The starting design was a nanobody (VHH) modelled against a largely helical face of a RelE/ParE family toxin, from a type II toxin-antitoxin system of the Chryseobacterium group. All structures and binding outcomes here came from computation, not experiment.

Target sequence: MFKIRWMPEAEQEYYSTLEYWIEHNKSTEYSLKIMQEVERFEEILISNPHLGKTTNTELSVLKITMLNQFYIYYKVTQRTINIIAFKSTHEDHHKHGLGI

Starting design: QVQLQESGGGLVQAGGSLRLSCTTSGFNFKRIAISWFRQAPGEEREFVGAINGLLDLIDYADSVEGRFTISRDNAKNTFYLQMNSLKTEDTAVYYCARVSPSGIRLRDPSRADVWGQGTQVTVSS

Structure prediction before any mutation:
């Protein structure tokens, strides 16, 4: 019933992450694992849209931790799950503009 | 936003060849995964093949493997489906589609978020 929509900025962050790990490892294996985990969380969010932890109540932003290394930030509007950011847990602690 | 347009369909005799094009308009051509589907009258959409350029993965349906080849031209932002040794069973409307950003379930048409309008391929006996 719910649909997944990736905002352009989140999509760019996601693909840049995949590209980074392919170049860093000289292998597609970890990026494939990231892709598989993202697909798994998309299915979970479709079934349970409010699974994530609220990180900004005024903006209704939710967060999921993936692979202990990434955050997926999203909002739920009507029947759509809007993926608004994809961040590293190390990088994201100090630099995101998504609020608290 | 990504737009997709198929071209190159037409009439061809069995045993012949045809090349389809899927022209994309979008800045991140190298990042997207594209799937080819086909639909014969009264049938559901059937997976033909797919390319994930980021992973250097190309996948084909068993029914076309060895006969069809997917390629791309980065300068033209275009994907190609080269169809050789065509059979009457290959008669269908052929679609290119962008699979969702996860890029994993390339064979599943329900995961595609952008579709072209389709191009008719007719293989005569």
């Amino acid at each position: 019933m719910f649909k997944i929509r990736w905002m352009p900025e989140a999509e760019q962050e996601y693909y840049s992450t995949l590209e980074y790990w392919i170049e860093h490892n000289k292998s597609t294996e970890y990026s494939l694992k990231i892709m598989q985990e993202v697909e798994r969380f998309e299915e979970i969010l479709i079934s349970n849209p409010h699974l994530g932890k609220t990180t900004n109540t005024e903006l209704s932003v939710l967060k999921i931790t993936m692979l202990n290394q990434f955050y997926i930030y999203y909002k739920v509007t009507q029947r759509t799950i809007n993926i608004i950011a994809f961040k590293s847990t190390h990088e994201d602690h100090h630099k995101h503009g998504l609020g608290i | 936003q990504v737009q997709l347009q198929e071209s190159g369909g037409g009439l061809v005799q069995a045993g012949g060849s045809l090349r389809l094009s899927c022209t994309t308009s979008g800045f991140n051509f190298k990042r997207i995964a594209i799937s080819w589907f086909r639909q014969a009258p009264g049938e559901e959409r059937e997976f033909v093949g797919a390319i994930n350029g980021l992973l250097d993965l190309i996948d084909y349906a068993d029914s076309v493997e060895g006969r069809f080849t997917i390629s791309r031209d980065n300068a033209k932002n275009t994907f190609y489906l080269q169809m050789n040794s065509l059979k009457t069973e290959d008669t269908a409307v052929y679609y290119c589609a962008r699979v969702s950003p996860s890029g994993i379930r390339l064979r599943d048409p329900s995961r595609a978020d952008v579709w072209g309008q389709g191009t008719q391929v007719t293989v005569s006996s």

Numbering ran sequentially along each chain, without an antibody scheme. In CDR1, R31 lay against target Y15, hydrogen-bonded to S16 and formed a salt bridge with E19. In CDR2, L54 covered target L18, E19 and I22, while L55 met target T28 and M35. CDR3 set P101 against target W6 and I104 against target M35 and Q36, and its R98, R105 and R111 paired with target glutamates.

## Mutant 1

L54Y with L55W was predicted to bind far worse than the starting design. The complex could not be modelled reliably, but bulky aromatics may have overfilled the space where the leucines met the target helices.

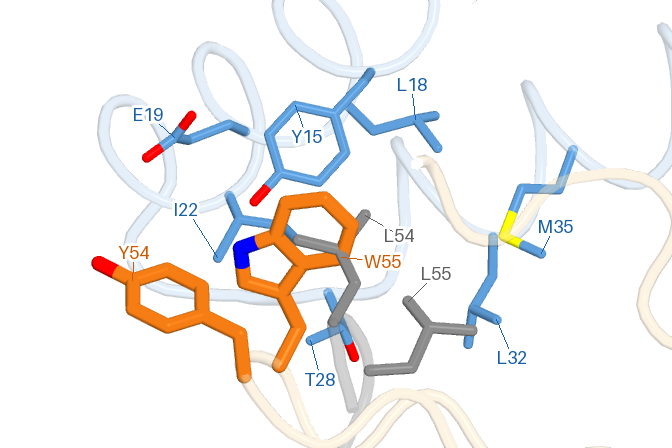
L54Y and L55W near target L18, I22, T28 and M35, with old side chains gray, new ones orange and target residues blue. Only one of the repeated predictions is pictured each time, with dashes for its possible hydrogen bonds; only those that persist from model to model count as bonds in the text.

## Mutant 2

L54I with S100H was predicted to be harmless but no help, and was not kept. I54 retained target L18 and exchanged E19 and I22 for Y15, while H100 reached target I4 and W6. Gains and losses may have cancelled.

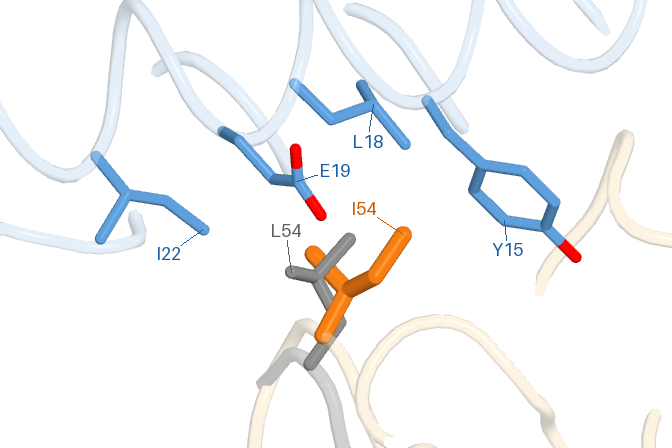
L54I beside target Y15, L18, E19 and I22.

## Mutant 3

L54V with R98Y underperformed in silico. No dependable pose emerged, although valine offers less nonpolar surface to target L18 and I22, and tyrosine cannot replace the salt bridge to target E11.

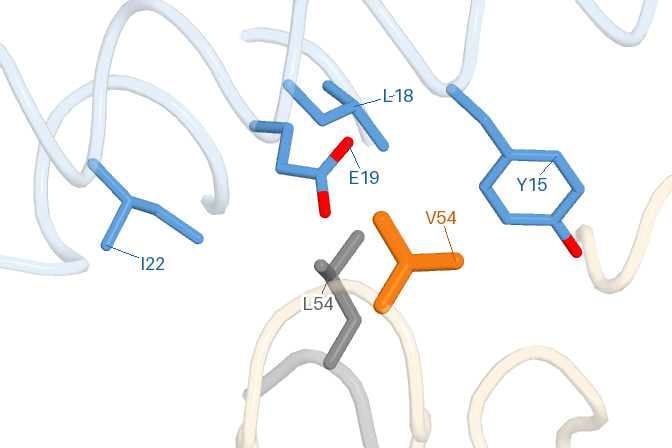
L54V near target L18, E19 and I22.

## Mutant 4

I58L with I104S left predicted affinity about level, so the starting design stayed. Binder position 58 had no lasting target contact either way. S104 traded target M35 and Q36 for E39 and a hydrogen bond to E42, suggesting that a polar contact could stand in for nonpolar ones here.

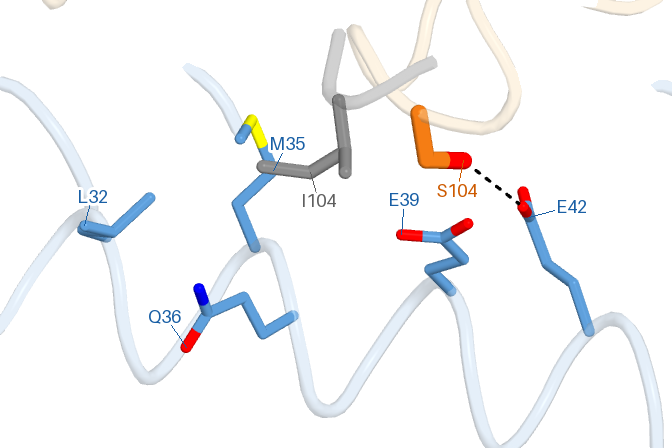
I104S among target M35, Q36, E39 and E42.

## Mutant 5

L55H with R111K was computed to be strongly unfavorable. Its placement was too uncertain to show why. Polar histidine might suit target M35 poorly, and lysine might not reproduce arginine's bridges to target E42 and E43.

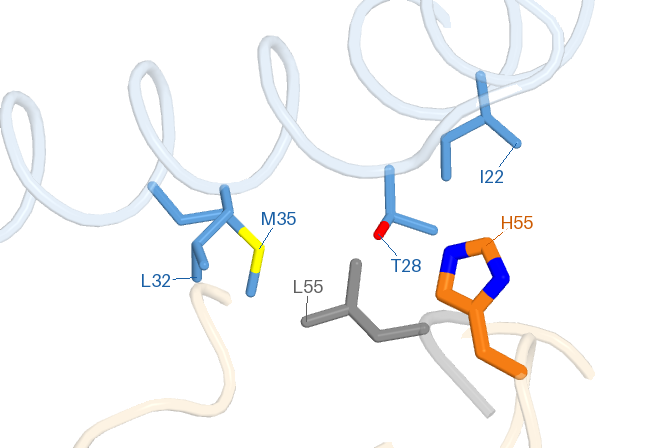
L55H, laid onto the earlier design's pose, near target T28, L32 and M35.

## Mutant 6

With R31Y and N52H, predicted affinity rose sharply, and both entered the working design. Y31 still lay against target Y15 and E19, with a hydrogen bond to E19 replacing the salt bridge. H52, like the asparagine, only grazed target M35.

Binder I32, L55 and S102 gained contacts with target Y15, L32 and V38 respectively, though S102 lost its backbone hydrogen bond to target Y14. A snugger nonpolar fit may explain the gain, but neither substitution was tested alone.

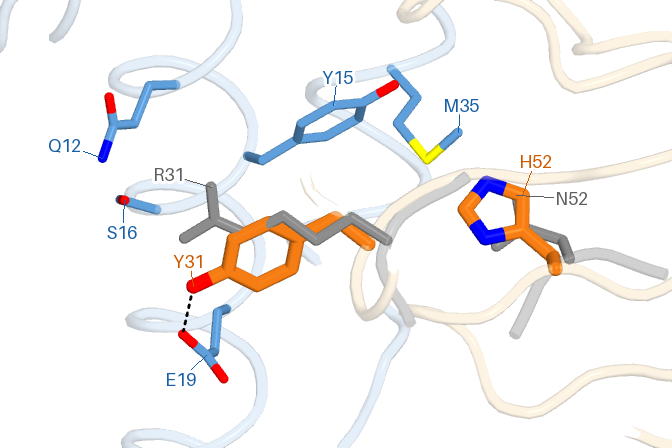
R31Y and N52H with target Y15, E19 and M35.

## Mutant 7

Y31V with L54I greatly underperformed the new working design in silico. V31 still touched target Y15 and E19 but could not hydrogen-bond through its side chain. I54 also lost target E19, and binder L55 left target T28, so both loops may have fitted more loosely.

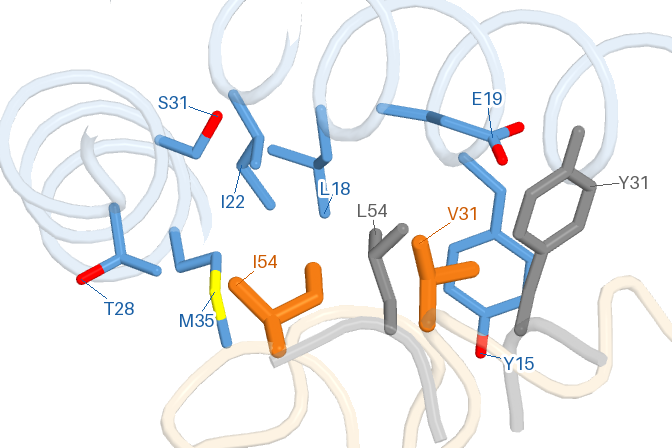
Y31V and L54I near target Y15, L18, E19 and I22.

## Mutant 8

L54I with I104L was predicted to be harmful. I54 gave up target E19 and I22 for Y15, whereas L104 kept target M35 and Q36 and added E39. Binder S102 lost target V38. Altered branching may have disturbed the fit, though L54I had been tolerated in mutant 2.

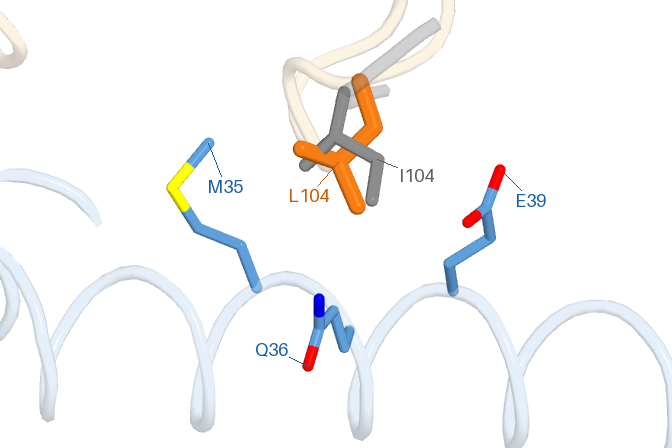
I104L against target M35, Q36 and E39.

## Mutant 9

Y31R with I104V was predicted to bind worse. R31 regained its salt bridge to target E19, and V104 added target L32 while binder L55 lost it. These exchanges did not clearly explain the decline.

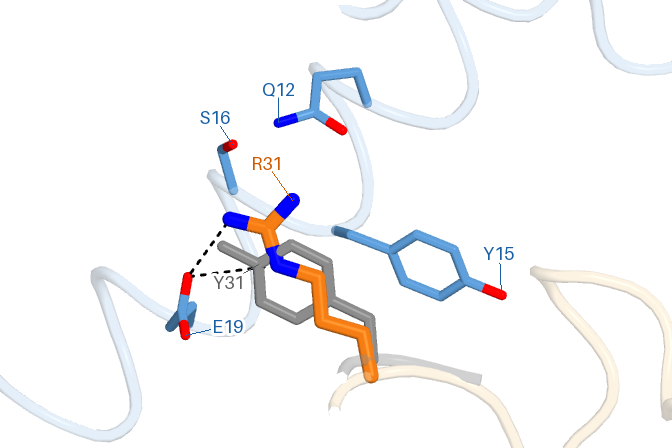
Y31R beside target Q12, Y15, S16 and E19.

## Mutant 10

With N28T and R98G, predicted affinity fell steeply, and the binder could not be placed with confidence. N28 had only brushed target Q12, whereas R98 had paired with target E11. Losing that charge pair, and perhaps loosening the base of CDR3, seemed the likelier cause.

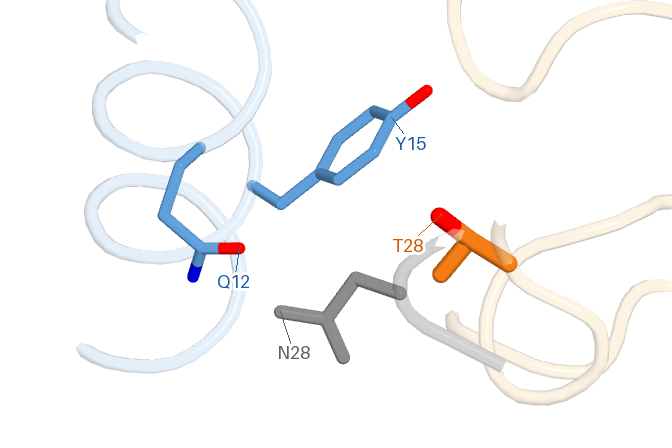
N28T near target Q12 and Y15.

## Mutant 11

K30N with L54A was computed to be highly unfavorable. No trustworthy pose resulted, but asparagine lacks the charge that paired K30 with target E19, and alanine was probably too short to cover target L18 and I22.

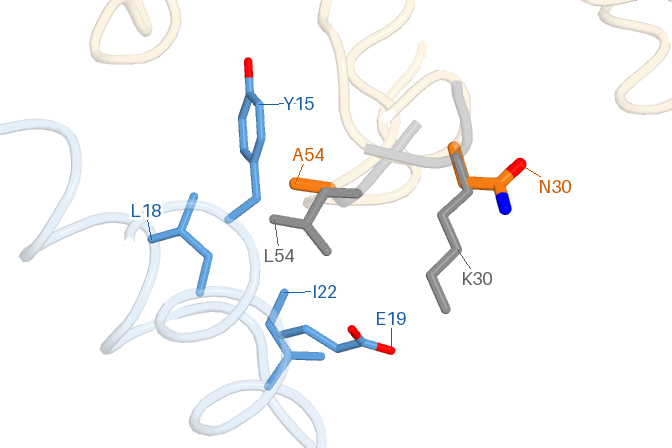
K30N and L54A with target L18, E19 and I22.

## Mutant 12

Y31R with L55V underperformed in silico. R31 formed a salt bridge with target E19 and a hydrogen bond to Q12, and V55 kept the leucine's partners. However, binder I32 and P101 both lost target Y15, and less cover for that ring may have outweighed the new contacts.

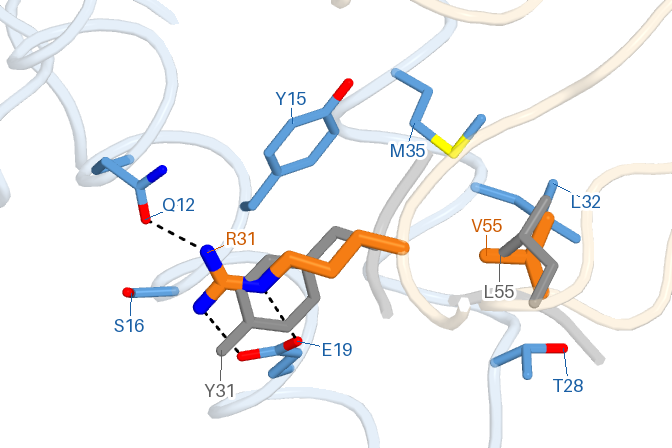
Y31R and L55V near target Y15, E19, L32 and M35.

## Mutant 13

S102G with G103A outperformed the working design in silico, and both were carried forward. S102 had touched target V38 and E39 and hydrogen-bonded to E42. G102 instead made a backbone-to-backbone hydrogen bond with target E39, and binder I104 gained a backbone hydrogen bond to the same residue. A103 only skimmed the surface. Shifting the flexible glycine by one position may have let CDR3 settle better against the helix.

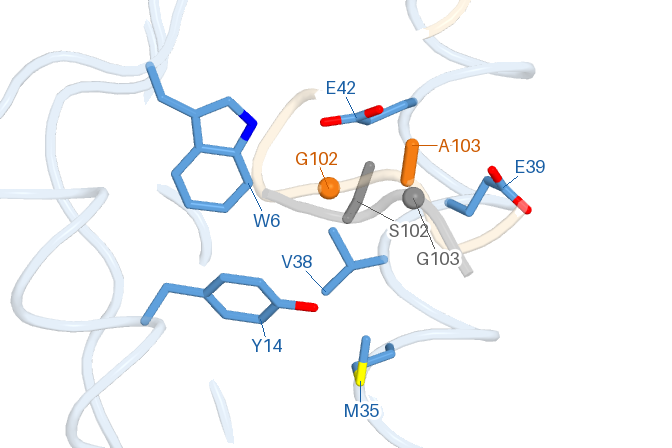
S102G and G103A beside target M35, V38, E39 and E42.

## Mutant 14

N28Y with G102N was predicted to be very harmful. Y28 lost the hydrogen bond that asparagine now made to target Q12. N102 bonded to target E42, but the backbone bonds from binder positions 102 and 104 to target E39 disappeared. The new contacts apparently could not offset losses in both loops.

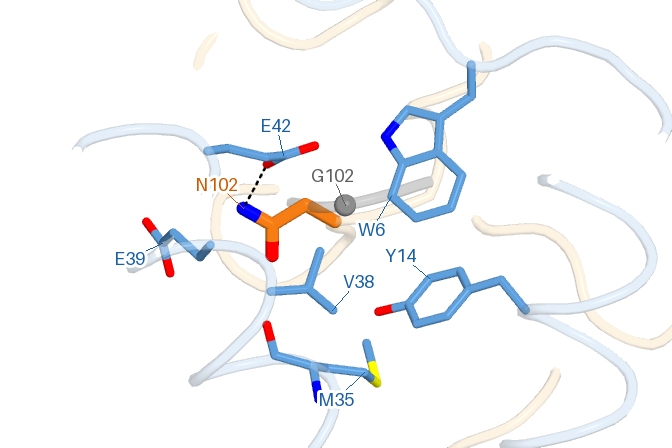
G102N near target V38, E39 and E42.

## Mutant 15

Y31K with R111K was computed to be roughly neutral and was not adopted. K31 stayed against target Y15 and formed a salt bridge with E19. K111 bridged to target E43 in place of E39 and E42. Lysine's charge seemed to suit both acidic sites.

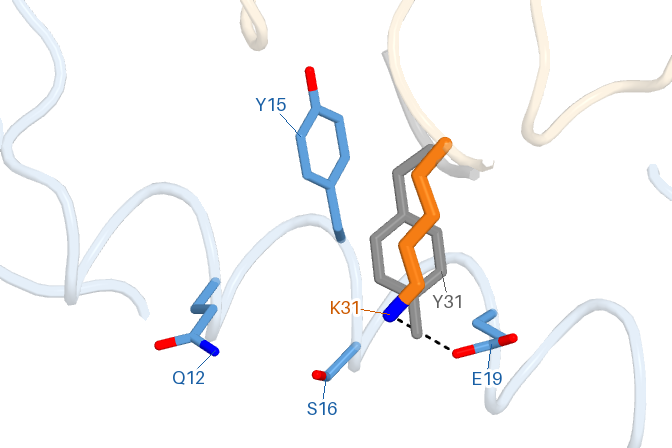
Y31K with target Y15 and E19.

## Mutant 16

K30R with Y31R was predicted to bind about equally well, leaving the working design unchanged. R30 lost the salt bridge to target E19, and binder G102 lost its bond to target E39. R31 may have compensated by pairing with target E19 and hydrogen-bonding to Q12 and S16.

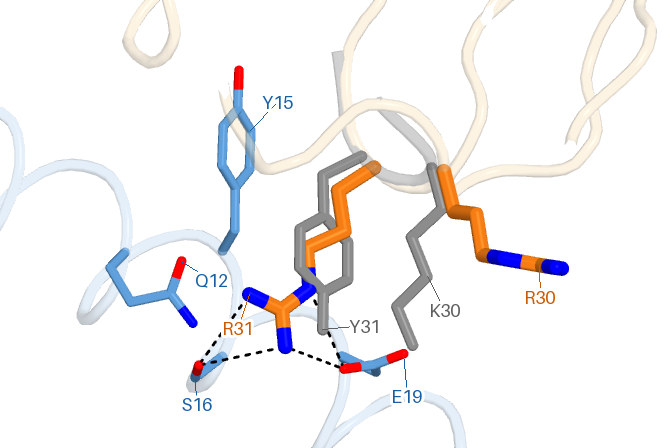
K30R and Y31R near target Q12, Y15, S16 and E19.

## Mutant 17

With N28Y and I32W, predicted affinity fell by a wide margin. Y28 rested against target Q12 without the former hydrogen bond, while W32 kept target Y15 and reached E11. The lost bond or crowding in CDR1 could have been responsible.

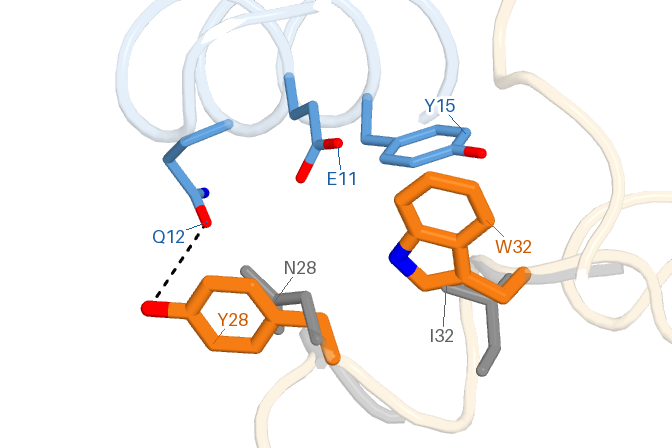
N28Y and I32W beside target E11, Q12 and Y15.

## The final design

The best design was mutant 13, carrying R31Y, N52H, S102G and G103A. It was predicted to bind far better than the start, with moderate confidence in the modelled interface.

Final sequence: QVQLQESGGGLVQAGGSLRLSCTTSGFNFKYIAISWFRQAPGEEREFVGAIHGLLDLIDYADSVEGRFTISRDNAKNTFYLQMNSLKTEDTAVYYCARVSPGAIRLRDPSRADVWGQGTQVTVSS

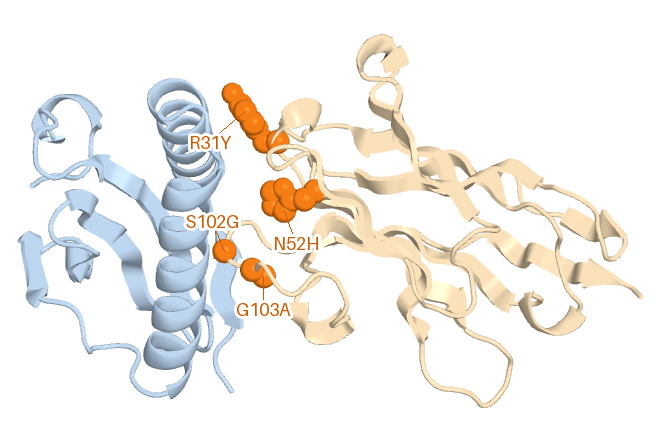
The final complex, with the target pale blue, the binder pale orange and side chains that differ from the start as orange spheres.

## What the target wanted

The predictions favored medium-sized nonpolar side chains over target L18, I22, L32 and M35, best supplied by binder L54 and L55. They also favored positive charge facing the glutamates: binder K30 at target E19, R98 at E11, and R105 and R111 at the E39, E42 and E43 cluster.

Binder position 31 did best when it could both lie against target Y15 and bond to E19. Tyrosine, introduced alongside H52, did this, and lysine or arginine matched it in some combinations. In CDR3, G102 with A103 was favored, apparently for backbone hydrogen bonding to target E39, while position 104 had tolerated serine in the starting design.

The predictions argued against aromatic or shortened side chains at binder 54 and 55, valine at 31, large rings at 28 and 32, asparagine at 102, and removal of R98. Because every mutant carried two substitutions, each of these single-position lessons remained an inference.